Nanobody mutations against an SRPBCC family protein

The starting design is a 122-residue nanobody whose CDR3 loop lies against a largely hydrophobic patch on the target, an SRPBCC family protein from Bacteroidota. All structures here are modeled, and every effect on binding is a prediction drawn from them, not a measurement.

Target sequence: MTEFISERVEVTAPRSDVYNFLSDFTNFEHLMPEQIKNWKADEESCSFRIEGMADLSMRIASKSQDKNIHIVADGKNPIDYTLDCYLFEKSEDSCKVEIAFQADLNPFIKAMAARPLQNFVDMLAERLQKHFA

Starting design: EVQLQASGGGFVQPGGSLRLSCAASGSISSINGVGWFRQAPGKEREFVSAISTDSSGLSYYADSVKGRFTISRDNSKNTVYLQMNSLRAEDTATYYCAPYYLTKYFLGYGYWGQGTQVTVSS

In silico complex, binder last:
Amino acid sequence: MTEFISERVEVTAPRSDVYNFLSDFTNFEHLMPEQIKNWKADEESCSFRIEGMADLSMRIASKSQDKNIHIVADGKNPIDYTLDCYLFEKSEDSCKVEIAFQADLNPFIKAMAARPLQNFVDMLAERLQKHFA
Amino acid sequence: EVQLQASGGGFVQPGGSLRLSCAASGSISSINGVGWFRQAPGKEREFVSAISTDSSGLSYYADSVKGRFTISRDNSKNTVYLQMNSLRAEDTATYYCAPYYLTKYFLGYGYWGQGTQVTVSS
């Protein structure tokens, strides 16, 4: 099992506000890069297309109030993966956030995809920070 | 964009061998790797083997073909080969090759092109 973890970023918003934002996939679209097309979502699930690739789907599998949102691949995807959003207390008006991507990658895919996947989790954390800035 | 064309399929008896070719329309140094996939009628396309196009030549095999298939490349011919030995009926499929390439956030697969049919039958 291979994991890519973002920098732990400071977000200038109450932890509960960030949690509520991340708990709704209709909000998640705002974090996605422009290569993501055909975003369709409700609170618990989404589907989309990465330009030049197959359609993807994911869903929220579990949540810990104000601490974690656990997202899993849903239905037919190129790989099975998880995406976790971790929130950490800092103050009443700020929190820290860490995004983690996890998948069971064969050694070739791991070697090839390490940089893009690391860039992706870092980008999500950065965009979340900027959204609340 | 580099286009890849698979060839070299045919009919073979169980236990036989075939070598597939994946020829590139341009330099394979413009992509990050080549993958072989196969699809039997009524089944989903599945991964067979891949090789990087950098100096490392890193390769990988699906468990179902490990020890029987060997992937290789010849940079002077812009071609990747799949040597298939000890063929079995379950290896019958259309075989495709596709380029791997890296974008900033994603590992992409390029155009699959037309496949080449491999039929293993007594």

Numbering is sequential along each chain. The binder's CDR3 reaches the target's helices and neighboring loops through Leu102, Tyr105, Phe106 and Leu107, while Lys104 makes a backbone hydrogen bond to target Asn119. Binder residues Ala50, Leu58, Tyr60 and Tyr100 gather around target Phe108. Each trial mutates the binder, starting from the best design so far.

1. Binder Ser52 in CDR2 grazes target Phe108, and binder Gly108 in CDR3 grazes target Met53. Is the S52A, G108R variant a predicted improvement over the starting design? Prediction: Yes, an improvement, and both mutations carry forward. Ala52 lightly touches target Phe108 and Met112, while Arg108 rests against target Gly52. Alanine may suit its nonpolar neighbors, and arginine reaches a loop that glycine hardly can, but their contributions cannot be separated.

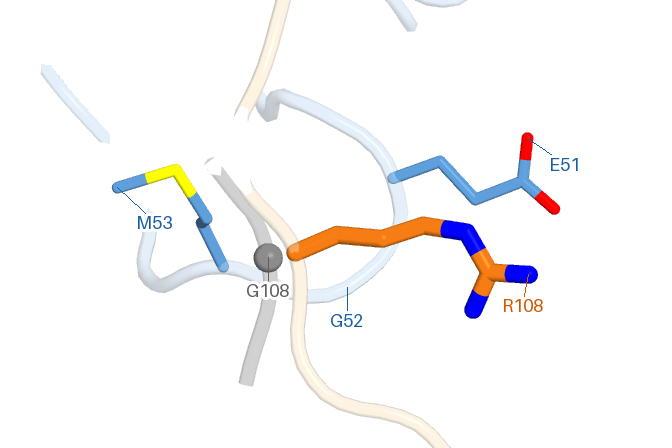
G108R near target Glu51, Gly52 and Met53, with the old side chain gray, the new one orange and target residues blue. Here and below, any dashes link polar atoms that lie close in one sampled model; the description keeps to bonds found in a majority of the models.

2. Binder Tyr105 lies against target Pro33, Asn119, Phe120 and Met123, and binder Phe106 against target Pro33, Gln35, Ile36, Ile50 and Phe120. Is the binder predicted to bind better with Y105R and F106L? Prediction: No, far worse. The variant has no reliable modeled placement. Two rings leave a mostly nonpolar surface and a charge arrives, and either change could contribute.

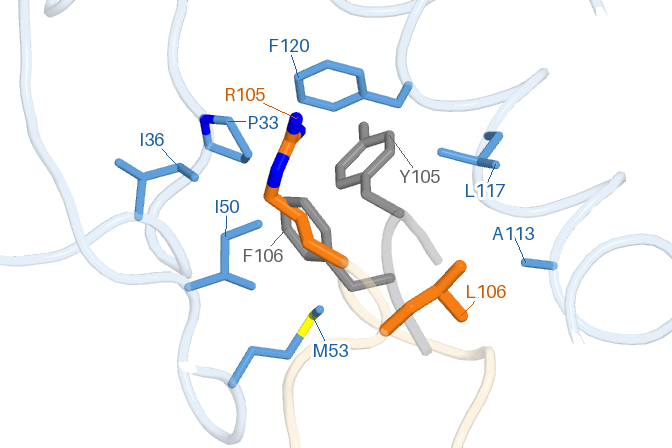
F106L and Y105R, laid onto the earlier design's pose, near target Pro33, Ile36, Ile50 and Phe120.

3. Suppose F106N alone were present, replacing the ring that meets target Pro33, Ile36, Ile50 and Phe120. Would the predicted binding be poorer? Prediction: Yes, far poorer. No dependable pose emerges. A small polar amide probably cannot repay the cost of shedding water among these hydrophobic side chains.

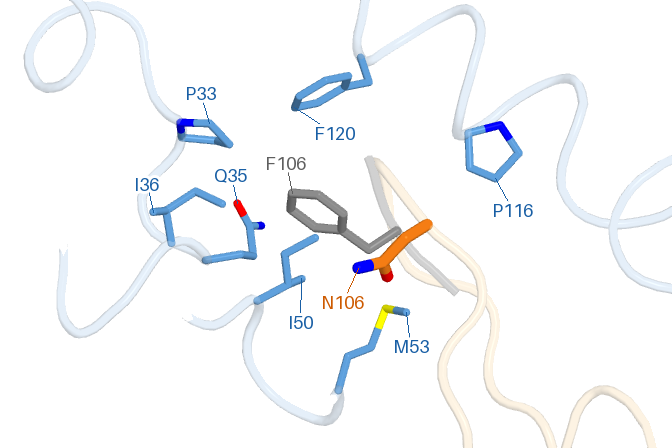
F106N with target Pro33, Gln35, Ile36, Ile50 and Phe120.

4. Binder Gly33 in CDR1 just brushes target Met112, and binder Ile51 in CDR2 does the same to target Phe108. Is the G33L, I51S variant a predicted improvement over the best design so far? Prediction: No, it's a step backward. Leu33 settles against target Phe108 and Met112, and Ser51 keeps the faint contact, so the contacts do not explain the loss. Position 51 usually faces a nanobody's core, where serine may give less support.

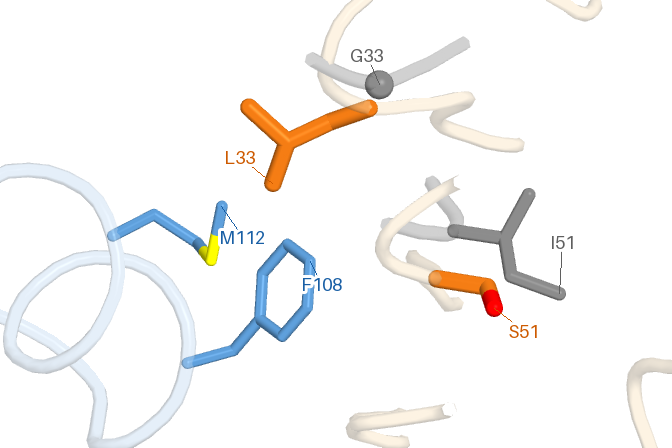
G33L and I51S with target Phe108 and Met112.

5. Binder Ile28 in CDR1 has no lasting contact with the target, and binder Leu102 leans on target Met112. Is the binder predicted to bind better with I28L and L102V? Prediction: Yes, better, and both are kept. Leu28 still makes no consistent contact, while Val102 meets target Pro116 as well as Met112. The shorter, branched side chain may fit the helix more snugly, though an indirect effect of Leu28 remains possible.

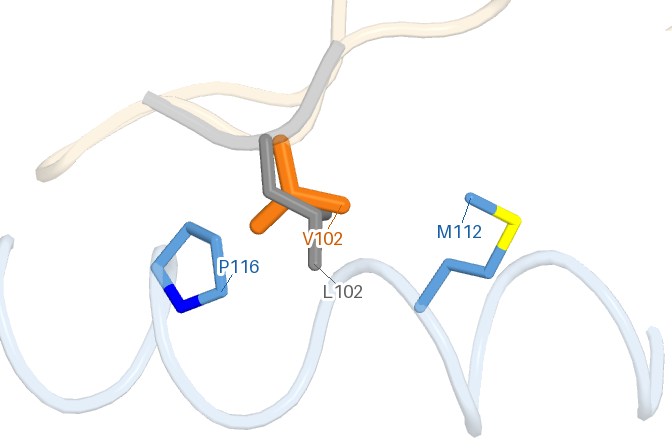
L102V beside target Met112 and Pro116.

6. Suppose Y105N and Y109F were present. Binder Tyr105 covers target Pro33, Asn119, Phe120 and Met123, while binder Tyr109 only skims target Gly52. Would the predicted binding be poorer? Prediction: Yes, far poorer. The variant's position on the target becomes uncertain. Replacing a well-packed ring with a short amide at 105 seems a likelier cause than removing a peripheral hydroxyl at 109.

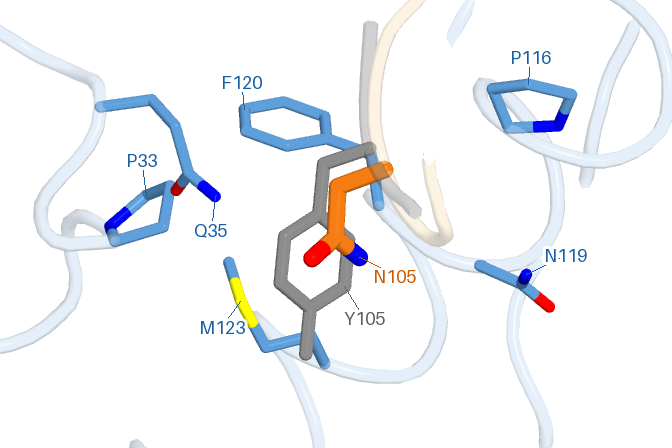
Y105N with target Pro33, Asn119, Phe120 and Met123.

7. Binder Lys104 has its backbone hydrogen bond to target Asn119, next to Tyr105 on the target's Phe120 and Met123 patch. Is the K104Y, Y105D variant a predicted improvement? Prediction: No, it's a large step backward. No trustworthy pose is found. A backbone bond can in principle survive a new side chain, so suspicion falls mainly on aspartate's charge against a nonpolar surface.

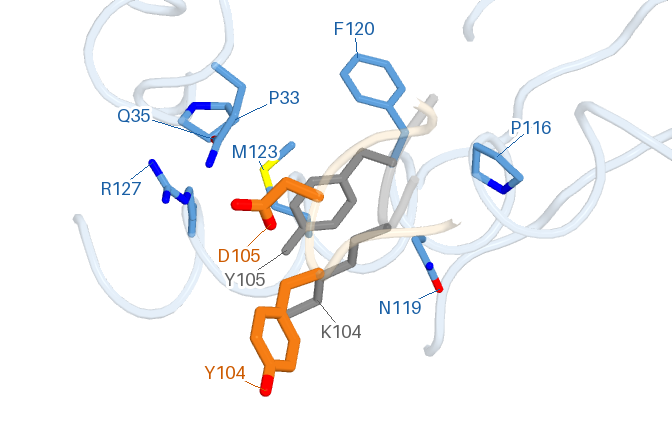
Y105D and K104Y with target Pro33, Asn119, Phe120 and Met123.

8. Binder Ala50 sits against target Phe108, and binder Tyr105 against target Pro33, Asn119, Phe120 and Met123. Is the binder predicted to bind better with A50G and Y105R? Prediction: No, far worse. Again the modeled placement is unreliable. Glycine gives up a methyl group, but the recurring feature is a polar or charged residue at 105, which suggests that this site prefers a hydrophobic ring.

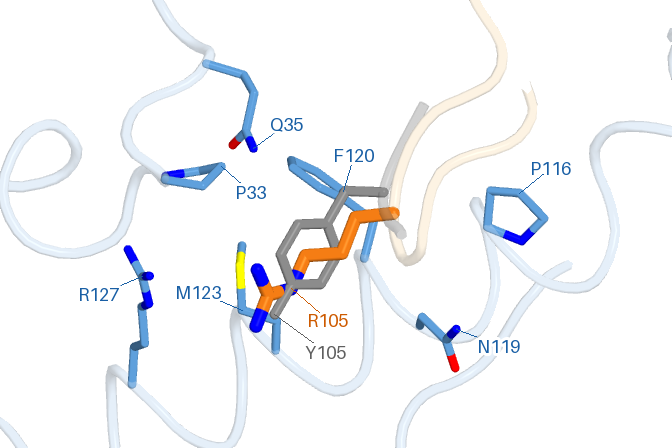
Y105R with target Pro33, Asn119, Phe120 and Met123.

9. Suppose Y109L were present, changing the binder tyrosine that skims target Gly52. Would the predicted binding be poorer? Prediction: No, better, and Leu109 carries forward. It touches target Gly52 just as lightly, so the contacts offer no explanation. Leucine may help CDR3 hold its bound shape.

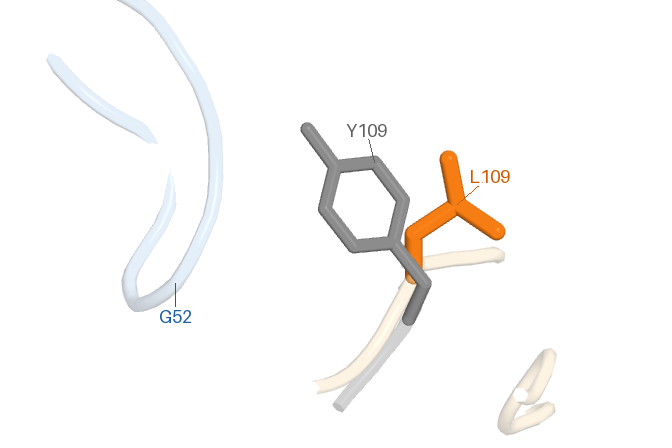
Y109L near target Gly52.

10. Binder Ile51 grazes target Phe108, and binder Phe106 nestles among target Pro33, Gln35, Ile36, Ile50 and Phe120. Is the I51T, F106H variant a predicted improvement? Prediction: No, it's a step backward. Thr51 still grazes target Phe108. His106 meets target Gln35, Ile50 and Met53 and hydrogen-bonds to the backbone of target Glu51, but no longer packs against Pro33, Ile36 or Phe120. The bond may not make up for that packing, and a more polar residue at 51 could also cost something.

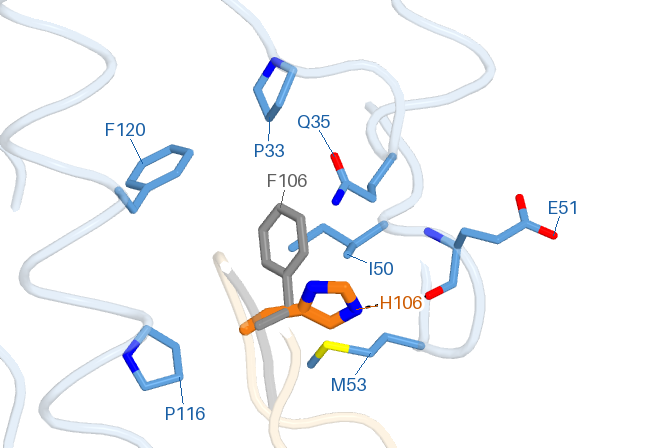
F106H with target Pro33, Gln35, Ile50, Glu51, Met53 and Phe120.

11. Binder Ile51 lies at the fringe of target Phe108, and binder Tyr105 spans target Pro33, Asn119, Phe120 and Met123. Is the binder predicted to bind better with I51L and Y105F? Prediction: No, about the same, so neither is kept. Both new residues reproduce the old contacts. The ring at 105 appears to matter more than its hydroxyl.

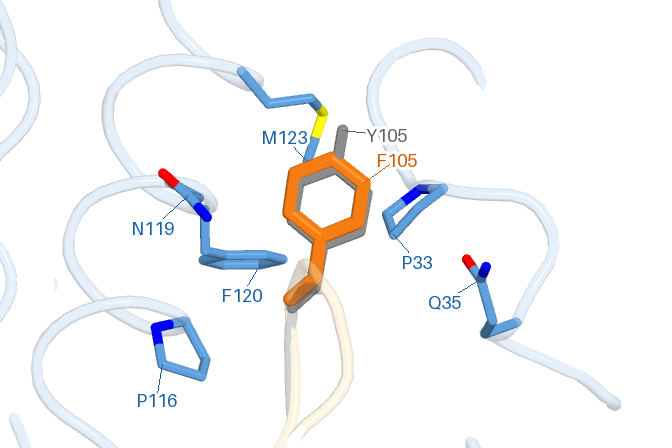
Y105F with target Pro33, Asn119, Phe120 and Met123.

12. Suppose Y100G and R108K were present. Binder Tyr100 presses on target Phe108, and binder Arg108 now rests on target Met53. Would the predicted binding be poorer? Prediction: Yes, far poorer. Gly100 hardly reaches target Phe108, and Lys108 only brushes target Gly52. Binder Tyr60 loses target Asn106 and Phe108, while binder Phe37 and Phe47 pick up Phe108, with Phe47 also meeting target Pro107. The binder seems to shift, perhaps to fill the space left by the ring, though the lysine may share responsibility.

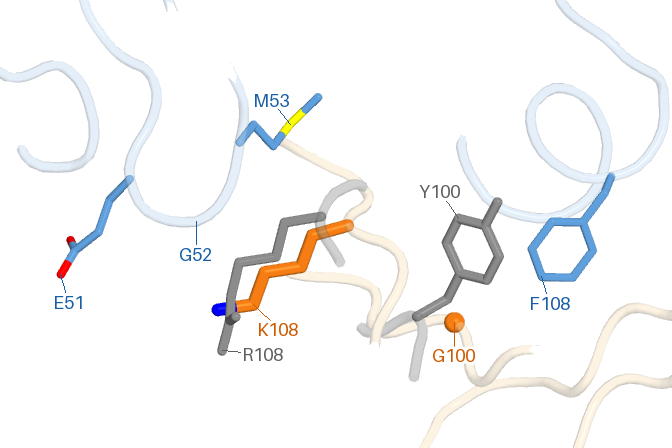
R108K and Y100G with target Gly52, Met53 and Phe108.

13. Binder Leu58 now only lightly touches target Pro107, Phe108 and Ala111, while binder Phe106 occupies its site by target Pro33, Gln35, Ile36, Ile50 and Phe120. Is the L58F, F106V variant a predicted improvement? Prediction: No, it's on par, and neither is kept. Phe58 lies firmly on target Pro107 and Phe108, while Val106 retains only Gln35 and Ile50. A gain at 58 may offset a loss at 106, or a smaller hydrophobic residue may simply be adequate there.

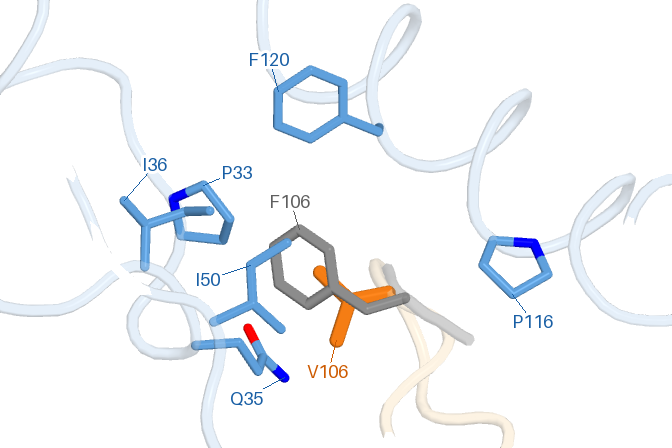
F106V with target Pro33, Gln35, Ile36, Ile50 and Phe120.

14. Binder Tyr100 rests on target Phe108, and binder Leu109 skims target Gly52. Is the binder predicted to bind better with Y100F and L109I? Prediction: No, worse. Both contacts persist, and binder Leu58 closes in on target Phe108, so the contacts leave the decline unexplained. The missing hydroxyl or isoleucine's branching near the backbone might alter the shape of CDR3.

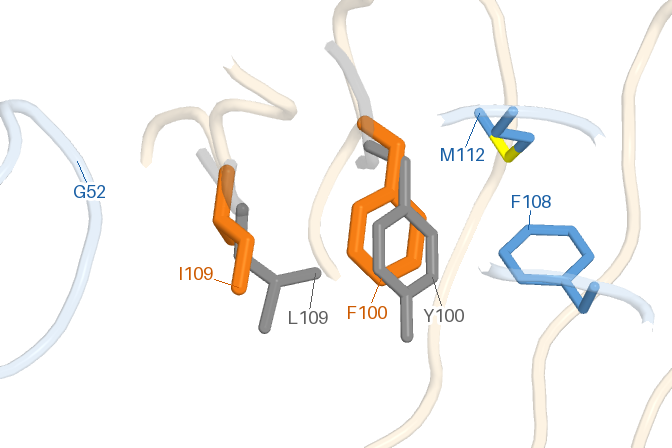
Y100F and L109I with target Gly52, Phe108 and Met112.

15. Suppose L107E were present, replacing the binder leucine that fits against target Ile109, Met112 and Ala113. Would the predicted binding be poorer? Prediction: Yes, far poorer. Glu107 makes only glancing contact with those residues and target Met53. This nonpolar surface likely offers no partner for its charge.

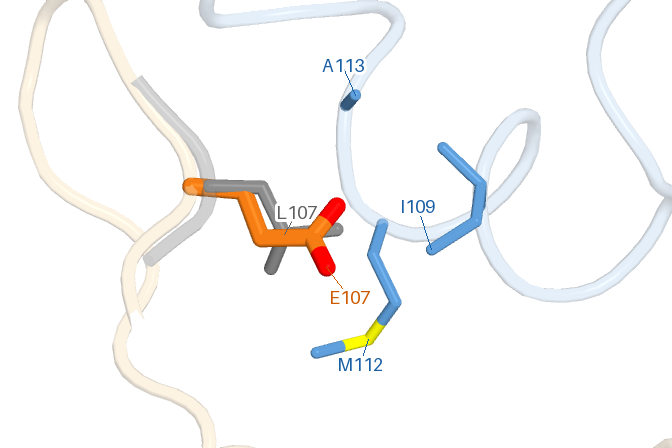
L107E with target Ile109, Met112 and Ala113.

The best design overall comes from trial 9 and carries I28L, S52A, L102V, G108R and Y109L. It is predicted to bind far better than the start, and its interface is modeled with confidence, including a salt bridge from binder Glu44 to target Lys76.

Final design: EVQLQASGGGFVQPGGSLRLSCAASGSLSSINGVGWFRQAPGKEREFVSAIATDSSGLSYYADSVKGRFTISRDNSKNTVYLQMNSLRAEDTATYYCAPYYVTKYFLRLGYWGQGTQVTVSS

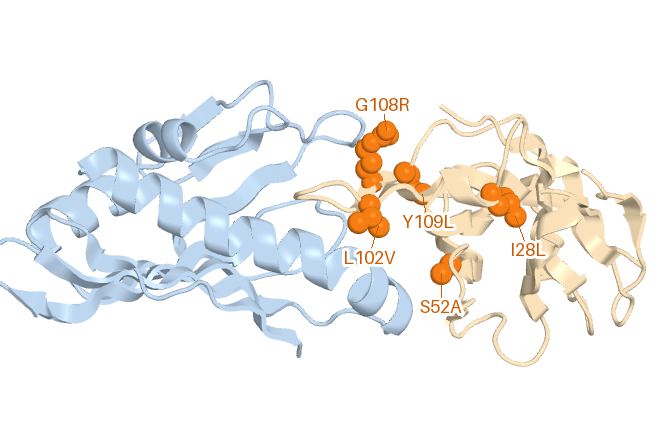
The whole final complex, with the target pale blue, the binder pale orange and side chains that differ from the start as orange spheres.

What does this target want from a binder? The predictions favor a hydrophobic stretch of CDR3. That means tyrosine or phenylalanine at 105 against target Pro33, Phe120 and Met123, and leucine at 107 against target Ile109, Met112 and Ala113. Between them, 106 favors a nonpolar side chain: phenylalanine gives the fullest packing, and valine holds level when paired with Phe58.

They also favor keeping binder Ala50, Tyr60 and Tyr100 around target Phe108, along with the backbone bond from binder Lys104 to target Asn119. Binder Val102 and Arg108 add contacts, though each arrives with a second mutation, and Leu109 helps on its own for reasons the contacts do not reveal.

The predictions argue most strongly against polar or charged residues at binder positions 105 to 107. Less certainly, since the evidence comes from paired mutations, they disfavor glycine at 100 and small polar residues at 51.